# Shaping a minibinder against a bacterial RNA 2',3'-cyclic phosphodiesterase

The starting design is an 88-residue helical minibinder that rests its first two helices against a bacterial RNA 2',3'-cyclic phosphodiesterase. All structures and binding effects here are computed rather than measured, and may be mistaken.

Target: MGKREIVRSFICIDLPSDIKRSIYGFVSEAKKLDSSVKWVEEQNLHLTLKFLGEEPVTKVDKIRNLLSKMIPNLKLSSFRLTLKGFGVFPDWNRPRVIWLGIEGEGVGQLKILRDFIEAEARKLDFVKDSKSFSPHITLGRAKSGKISSMLRAYLEERNDMFLGEFMVGDVILMKSHLLPRGPVYTPIAIFPLKGGQE

Starting design: MDEEDREFLREVLRRFRRAVEEKGYVDYNDLRQALNQVRVYYKRAWRASGFRDERAADLFRRAEALMDQDDLDDAAVEAFIDEVLALL

Predicted structure:
């Protein structure tokens, strides 16, 4: 039990509450168009950088300790992200994930951060992610692989819609606790971005 | 190989199978996690044998090849996981 205590976790960027509220305003209207989608709760909205999976606590502690030392050494200043556009994964013929896009000049910094985290996690034998990085915020999941034509049209008409922008100031290692009503997220560690200022 | 490591892998793979049956589809993160646990287990088994266990080497390499695909073939990975589970 002790050394095999298992934690489901991921590394992410959290969103300011005003941004979550803006996204929820959109989701509230989209819900009316398709009752089969399981929409992400407002408080659970985030930008995932790396899914770590279910791993022993001791393994998660290793990456936590590594990131606490290495992220400051990136000298990466706070950066801005733009929330714009909607889409689905894997494609419109079999939509399983509905997402809000991430754009703006800060995407380069986001990619540097994600690629660094992926490389360090790989050294520790965490699950590999895809080589391509498509930054997004998951809004909902369509388990059937289908969404209504009304919802699809709604999303496609807004594929360029600006929804806000925010500053990224830290990275979070997040625990996911699955409950009957859905996941509850609890921070394990927070890694501020302090480098890069001259 | 540690018996605890083998039991851990067995439980992870069984949980994956139950999740697919309950959901009726294959979840991307669940699939990649299960595949990674197979990879790590057989990498360690191969190393522990002084790199002489050819079955562990094969299973490790097959898991790694599947993981290197950007678009995972769900059916191929499920079949591979079932094969491994039968060996445990």
């Amino acid at each position: 039990m002790g050394k095999r205590e298992i934690v489901r976790s991921f590394i992410c960027i959290d969103l300011p509450s005003d941004i979550k509220r803006s996204i929820y305003g959109f989701v509230s209207e989209a819900k009316k168009l398709d009752s089969s989608v399981k929409w992400v709760e407002e408080q659970n909205l985030h930008l995932t950088l790396k899914f770590l999976g279910e791993e022993p606590v001791t393994k998660v502690d290793k990456i936590r300790n590594l990131l606490s030392k290495m992220i400051p050494n990136l000298k990466l200043s706070s950066f801005r992200l733009t929330l714009k556009g909607f889409g689905v994964f894997p494609d419109w013929n079999r939509p399983r994930v509905i997402w809000l896009g991430i754009e703006g000049e800060g995407v380069g910094q986001l990619k540097i951060l994600r690629d660094f985290i992926e490389a360090e996690a790989r050294k520790l034998d965490f699950v590999k992610d895809s080589k391509s990085f498509s930054p997004h915020i998951t809004l909902g999941r369509a388990k059937s692989g289908k969404i209504s034509s009304m919802l699809r049209a709604y999303l496609e008409e807004r594929n360029d819609m600006f929804l806000g922008e925010f500053m990224v100031g830290d990275v979070i290692l997040m625990k996911s606790h699955l409950l009957p009503r859905g996941p509850v997220y609890t921070p394990i560690a927070i890694f501020p971005l302090k480098g890069g200022q001259e | 190989m540690d018996e605890e490591d083998r039991e851990f892998l067995r439980e992870v793979l069984r949980r994956f199978r139950r999740a697919v049956e309950e959901k009726g589809y294959v979840d991307y993160n669940d699939l990649r996690q299960a595949l990674n646990q197979v990879r790590v287990y057989y990498k360690r088994a191969w190393r522990a044998s002084g790199f002489r266990d050819e079955r562990a080497a094969d299973l490790f390499r097959r898991a790694e090849a599947l993981m290197d695909q950007d678009d995972l073939d769900d059916a191929a990975v499920e079949a591979f996981i079932d094969e491994v589970l039968a060996l445990l």

On the binder's first helix, F8 lies against the target's I6 and P56, while R15 forms a salt bridge with the target's E54. The second helix crosses the target strand running from F51 to E55 and reaches the loop around D125. Each variant makes its substitutions in the binder and is compared with the running best, initially this design.

## The rim of the interface

What happens with Y25→K, N29→S, V40→M and E64→R together? The binder's Y25, N29 and V40 rest on the target's R96 and K143, F51, and D125, respectively; E64 has no lasting contact. Predicted affinity decreases sharply. No reliable pose emerges, so the cause is unclear, though a lysine beside two positive target residues could be repelled.

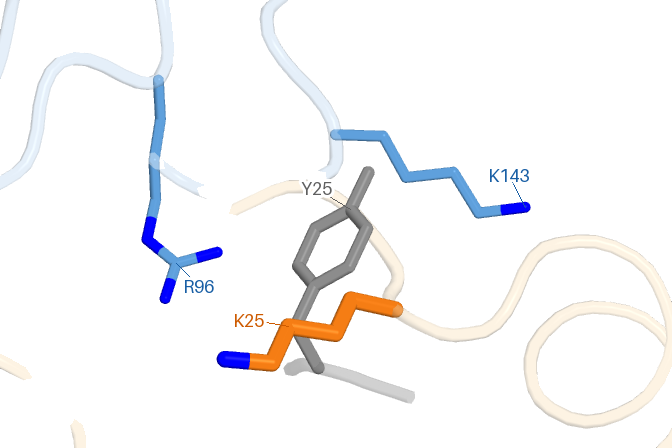
Y25→K beside the target's R96 and K143, with the old side chain gray, the new one orange and target residues blue. Each close-up shows one of several predicted models, with close polar atoms joined by dashes; only those that persist from model to model count as bonds in the text.

How do E4→S, K43→L and E64→Y fare? The first two replace salt bridges to the target's R4 and D125, and the third lies off the interface. The variant ranks lower. The serine hydrogen-bonds to the target's G2 backbone, but the leucine finds no partner, and the binder's N36, R39 and V40 also let go of D125. Losing charge pairs at both sites is a plausible cost.

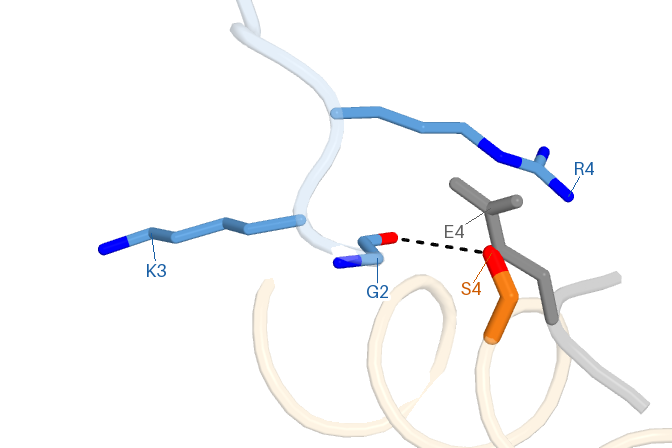
E4→S with the target's G2, K3 and R4.

What about D5→N, Y25→V and R39→K? The old residues pair with the target's R4, lean on its R96 and K143, and pair with its D125, respectively. This is expected to be a weaker binder. Neither asparagine nor lysine keeps a steady contact, and valine only grazes K143. The changes are modest chemically, but together they appear to loosen several separate holds.

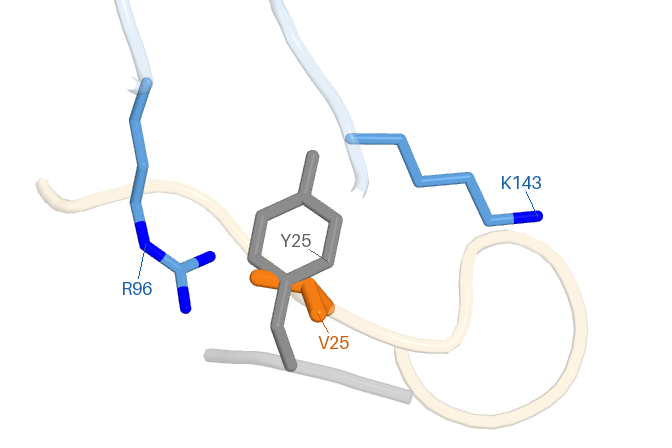
Y25→V near the target's R96 and K143.

## The central strand and its neighbors

What comes of Y28→E, D30→E and Q33→H? The binder's Y28 brushes the target's D129 and S130, and D30 pairs with the target's R8. The binder's Q33 covers F51, G53 and E54, hydrogen-bonding to the E54 backbone. Predicted affinity increases, and all three carry forward into the running best. In a shifted pose, histidine keeps the glutamine's contacts and adds a hydrogen bond to E55, while the binder's E30 reaches F51 as well as R8. A closer fit to the strand may outweigh some lost bonds to the D125 loop.

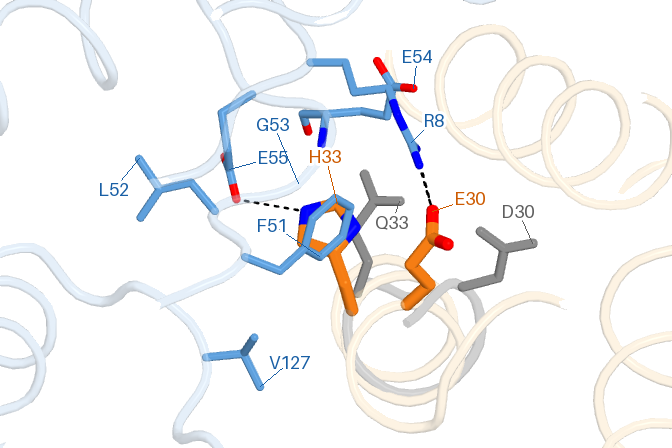
Q33→H and D30→E with the target's R8, F51 to E55, and V127.

Where do K23→R, N29→S and H33→Q lead? The binder's K23 sits near the target's positive R8 and R141, N29 skims F51 and D129, and H33 spans the strand. The combination is expected to reduce affinity. Arginine presses against R141 with the charge conflict unresolved, and serine settles on F51. Glutamine keeps G53 and the E55 bond but gives up F51 and E54, so poorer strand coverage may contribute.

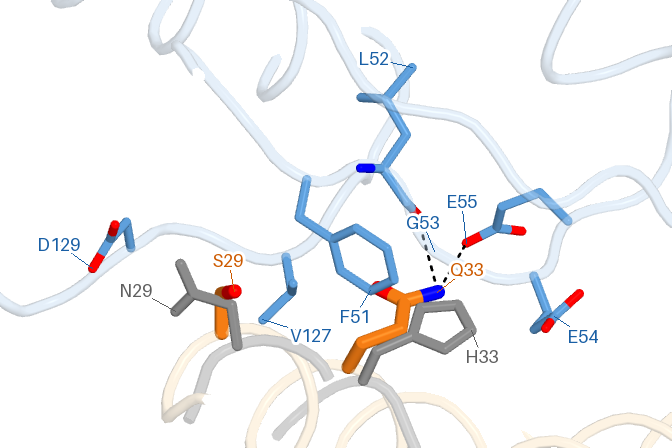
H33→Q and N29→S with the target's F51 to E55, V127 and D129.

Next, what is the effect of E4→Q, R15→Y and E30→D? These binder residues form salt bridges with the target's R4, E54 and R8, respectively, and R15 also contacts I6. The design ranks lower. Aspartate retains the R8 pairing but leaves F51, glutamine hardly meets R4, and tyrosine lies on I6 and E54 without a positive charge. The neutralized charge pairs are likely suspects.

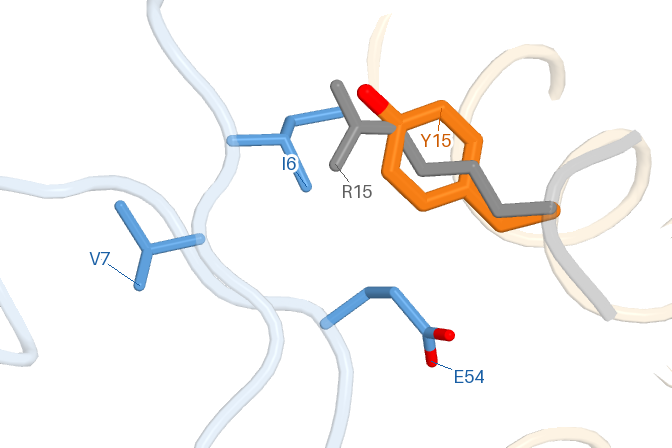
R15→Y beside the target's I6, V7 and E54.

What does Q37→N do alone, where the binder's glutamine hydrogen-bonds to the target's E55? Predicted affinity decreases. Asparagine offers the same amide on a chain one carbon shorter and makes no stable contact. In this setting, it apparently cannot span the gap.

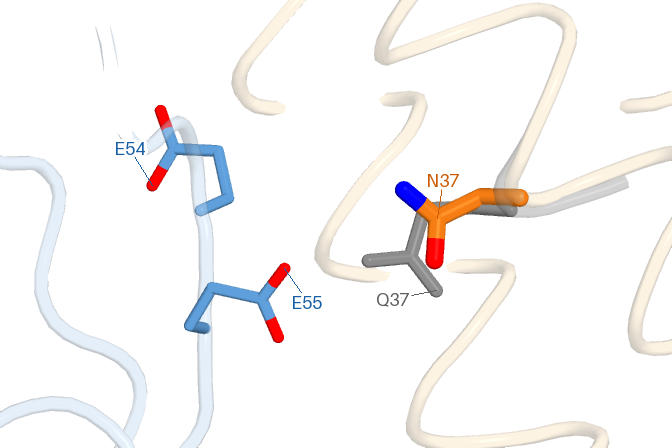
Q37→N near the target's E54 and E55.

How does Y25→L compare, replacing a ring that rests on the target's R96, V97 and R141? Predicted affinity is essentially unchanged, and tyrosine stays. Leucine touches only R96, and the pose shifts: the first helix loses some packing while the binder's R32 and N36 bond to the target's K128 and D125 backbones. The trade seems about even, suggesting that the ring is not essential here.

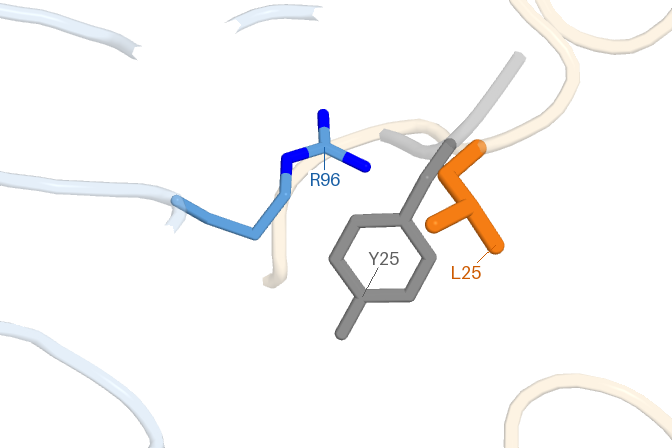
Y25→L beside the target's R96, with the old binder laid onto the new pose.

What follows from E4→N, F8→N and E28→H? The binder's E4 pairs with the target's R4, F8 lies across R4, I6 and P56, and E28 just reaches S130. The variant is expected to be a much weaker binder. Both asparagines merely brush R4, and histidine has no steady partner. A small polar amide is a poor cover for the nonpolar I6 and P56, which probably accounts for part of the drop.

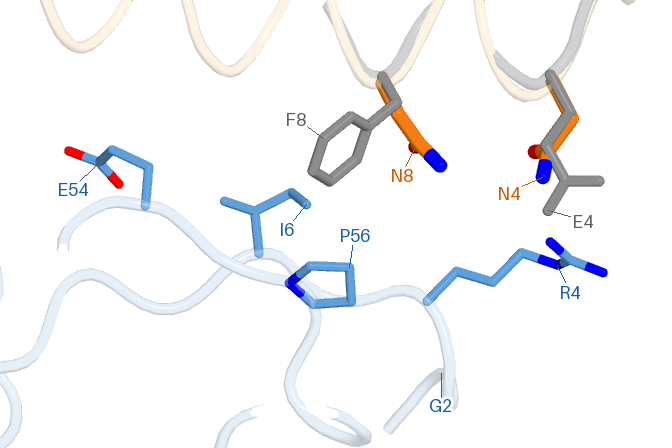
F8→N and E4→N with the target's G2, R4, I6, E54 and P56.

What happens with H33→I, at the binder residue that covers the target's F51, G53 and E54 and hydrogen-bonds to E54 and E55? It ranks about the same, so histidine remains. Isoleucine cannot make those bonds, but nestles against F51, G53 and V127. The pose moves, gaining bonds to the D125 loop and shedding first-helix contacts. Nonpolar packing and this adjustment may compensate for the missing bonds.

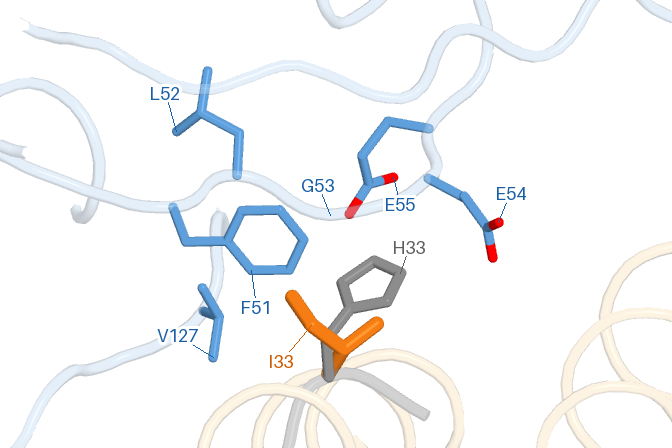
H33→I with the target's F51 to E55 and V127.

## Along the second helix

How do N29→D, H33→N, Q37→N and K43→R work together? The binder's N29 lightly touches the target's F51 and D129, H33 bonds to E54 and E55, Q37 bonds to E55, and K43 currently has no steady partner. The set is expected to enhance affinity and becomes the running best.

With the pose shifted, both new asparagines hydrogen-bond to the target's E54 backbone, and the one at 33 also keeps E55. Arginine forms a salt bridge with D125, while aspartate rests on F51 despite the like charge of nearby D129. Q37→N ranked lower alone, so its neighbors may now bring the shorter amide within reach.

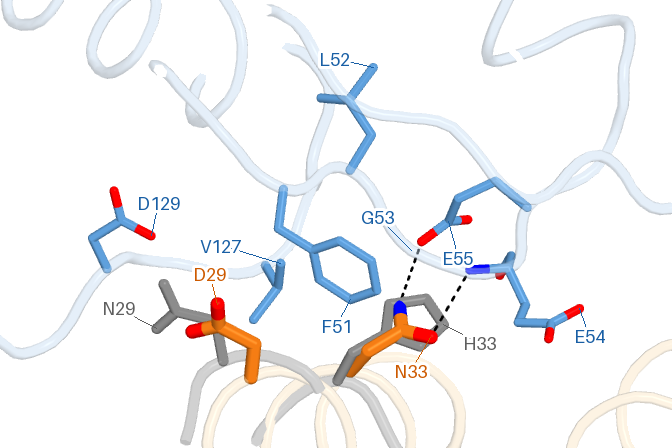
H33→N and N29→D with the target's F51 to E55, V127 and D129.

What results from F8→I, R32→E, N37→K and R43→Y? The binder's F8 covers the target's I6, E55 and P56, R32 bonds to S130, N37 bonds to the E54 backbone, and R43 pairs with D125. The variant ranks far lower. Its placement is too uncertain to read contacts from, and with a ring removed, a charge reversed and other polar partners replaced, no single cause can be picked out.

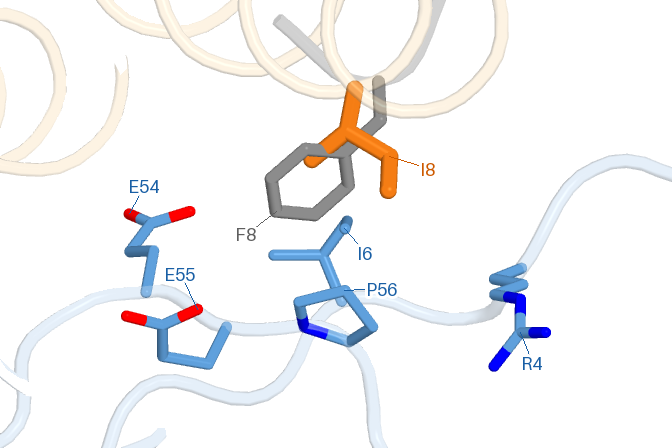
F8→I with the target's R4, I6, E54, E55 and P56.

And R15→Q, E28→K and E30→L? The old residues form salt bridges with the target's E54, K131 and R8, respectively. A large decrease in affinity is predicted. Glutamine still touches E54 and leucine lies on F51, but neither carries a charge, and the lysine makes no lasting contact. Giving up these complementary charges together is the likely reason.

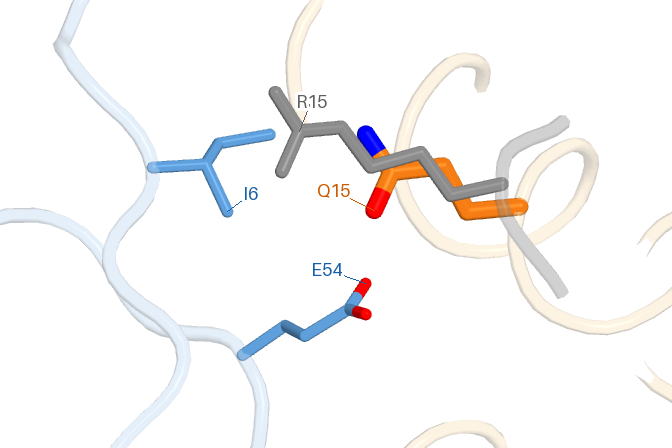
R15→Q beside the target's I6 and E54.

## The binder's loop and first helix

What do D27→E, E30→D and F60→M bring? The binder's D27 only skims the target's R141, E30 pairs with the target's R8, and F60 has no steady target contact. This is expected to be a stronger binder, and all three join the running best. The longer glutamate at 27 lies against R141 and forms a salt bridge, while aspartate preserves the R8 pairing and methionine stays off the interface. The added reach is the most visible explanation, though it is not tested alone.

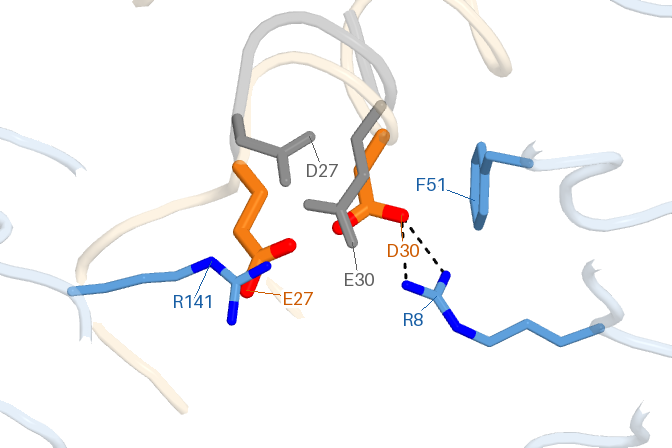
E30→D and D27→E with the target's R8, F51 and R141.

What does V12→L change, where the binder's valine makes only glancing contact with the target's I6 and E54? Predicted affinity increases, and leucine is carried forward. It packs against both residues, apparently filling space that valine leaves open. The gain comes even though the binder's E4 and R39 lose their salt bridges.

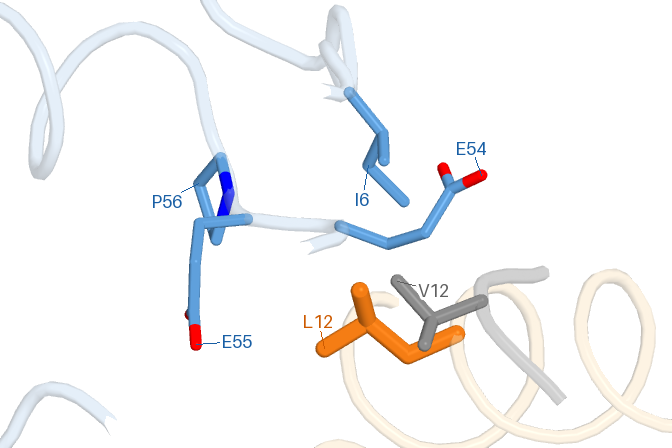
V12→L with the target's I6, E54, E55 and P56.

How do E4→H, F8→R, E27→Y and R39→M turn out? The binder's E4 now has no steady partner, F8 covers the target's R4, I6 and P56, E27 pairs with R141, and R39 grazes D125. They are expected to reduce affinity greatly. The binder adopts a different pose, with tyrosine at the target's R181, G182 and P183, methionine on V127, arginine scarcely reaching I6 and histidine unengaged. Losing both the ring and the R141 pairing may unseat it.

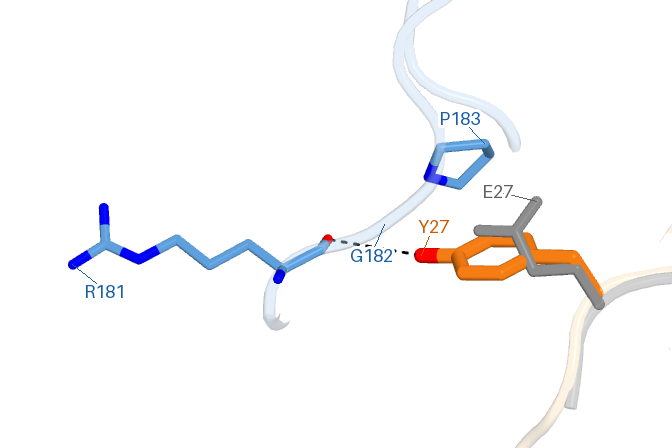
E27→Y with the target's R181, G182 and P183, with the old binder laid onto the new pose.

What about F8→V, D30→Y and V40→A? The old residues cover the target's R4, I6 and P56, pair with its R8, and rest on its D125, respectively. The variant ranks lower. Valine reaches only R4, alanine hardly touches D125, and tyrosine bonds to E54 in place of the R8 salt bridge. The smaller side chains probably leave gaps, and a restored bridge from the binder's R39 to D125 does not make up the difference.

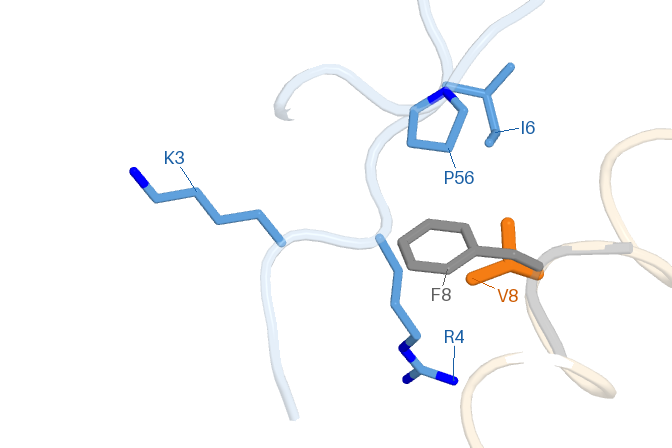
F8→V with the target's K3, R4, I6 and P56.

Where do E11→I, L12→V, K23→D and N33→Q leave the design? The binder's E11 and L12 lie on the target's I6, with L12 also on E54; K23 brushes K143 and L178, and N33 bonds to E54 and E55. Predicted affinity falls steeply. Isoleucine keeps I6, aspartate pairs with K143, and glutamine covers more of the strand. However, valine loses E54, as does the binder's N37, and R15 leaves I6. Undoing the favorable V12→L may contribute, but the contacts do not explain so large a drop.

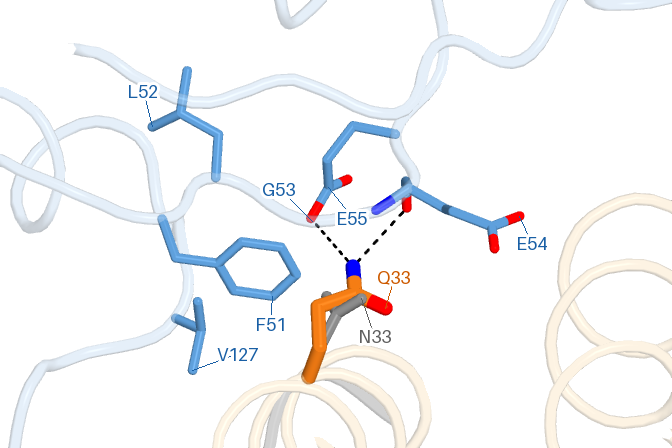
N33→Q with the target's F51 to E55 and V127.

## What this target wants

The best design overall is the variant that introduces V12→L. It ranks far higher than the start and has a confidently modelled interface. Its differences from the start are V12→L, D27→E, Y28→E, N29→D, Q33→N, Q37→N, K43→R and F60→M.

Final design: MDEEDREFLRELLRRFRRAVEEKGYVEEDDLRNALNNVRVYYRRAWRASGFRDERAADLMRRAEALMDQDDLDDAAVEAFIDEVLALL

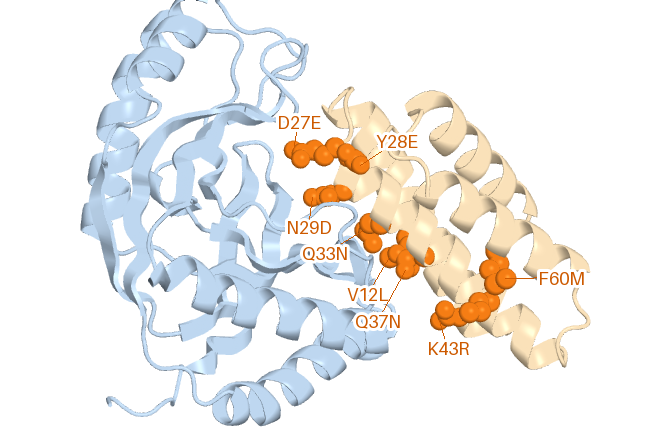
The whole final complex, with the target pale blue, the binder pale orange and side chains that differ from the start as orange spheres.

The predictions favor substantial nonpolar side chains over the target's I6 and P56, supplied by the binder's F8 and L12. Leucine has direct support from a single substitution. Every variant that replaces the phenylalanine ranks lower, although each also changes other positions.

Along the target's G53 to E55, they favor asparagines at binder positions 33 and 37, hydrogen-bonding to the backbone. This depends on context: asparagine at 37 ranks higher only in a combined change, and isoleucine matches histidine at 33.

Around that core, they favor complementary charges. Acidic binder residues at 27, 28 and 30 meet the target's R141, K131 and R8, with either aspartate or glutamate serving at 30. Arginines at 15 and 43 meet the target's E54 and D125.

The predictions argue against small or polar replacements at binder position 8, against stripping several charge pairs at once, and against shortening a side chain unless it can still reach its partner.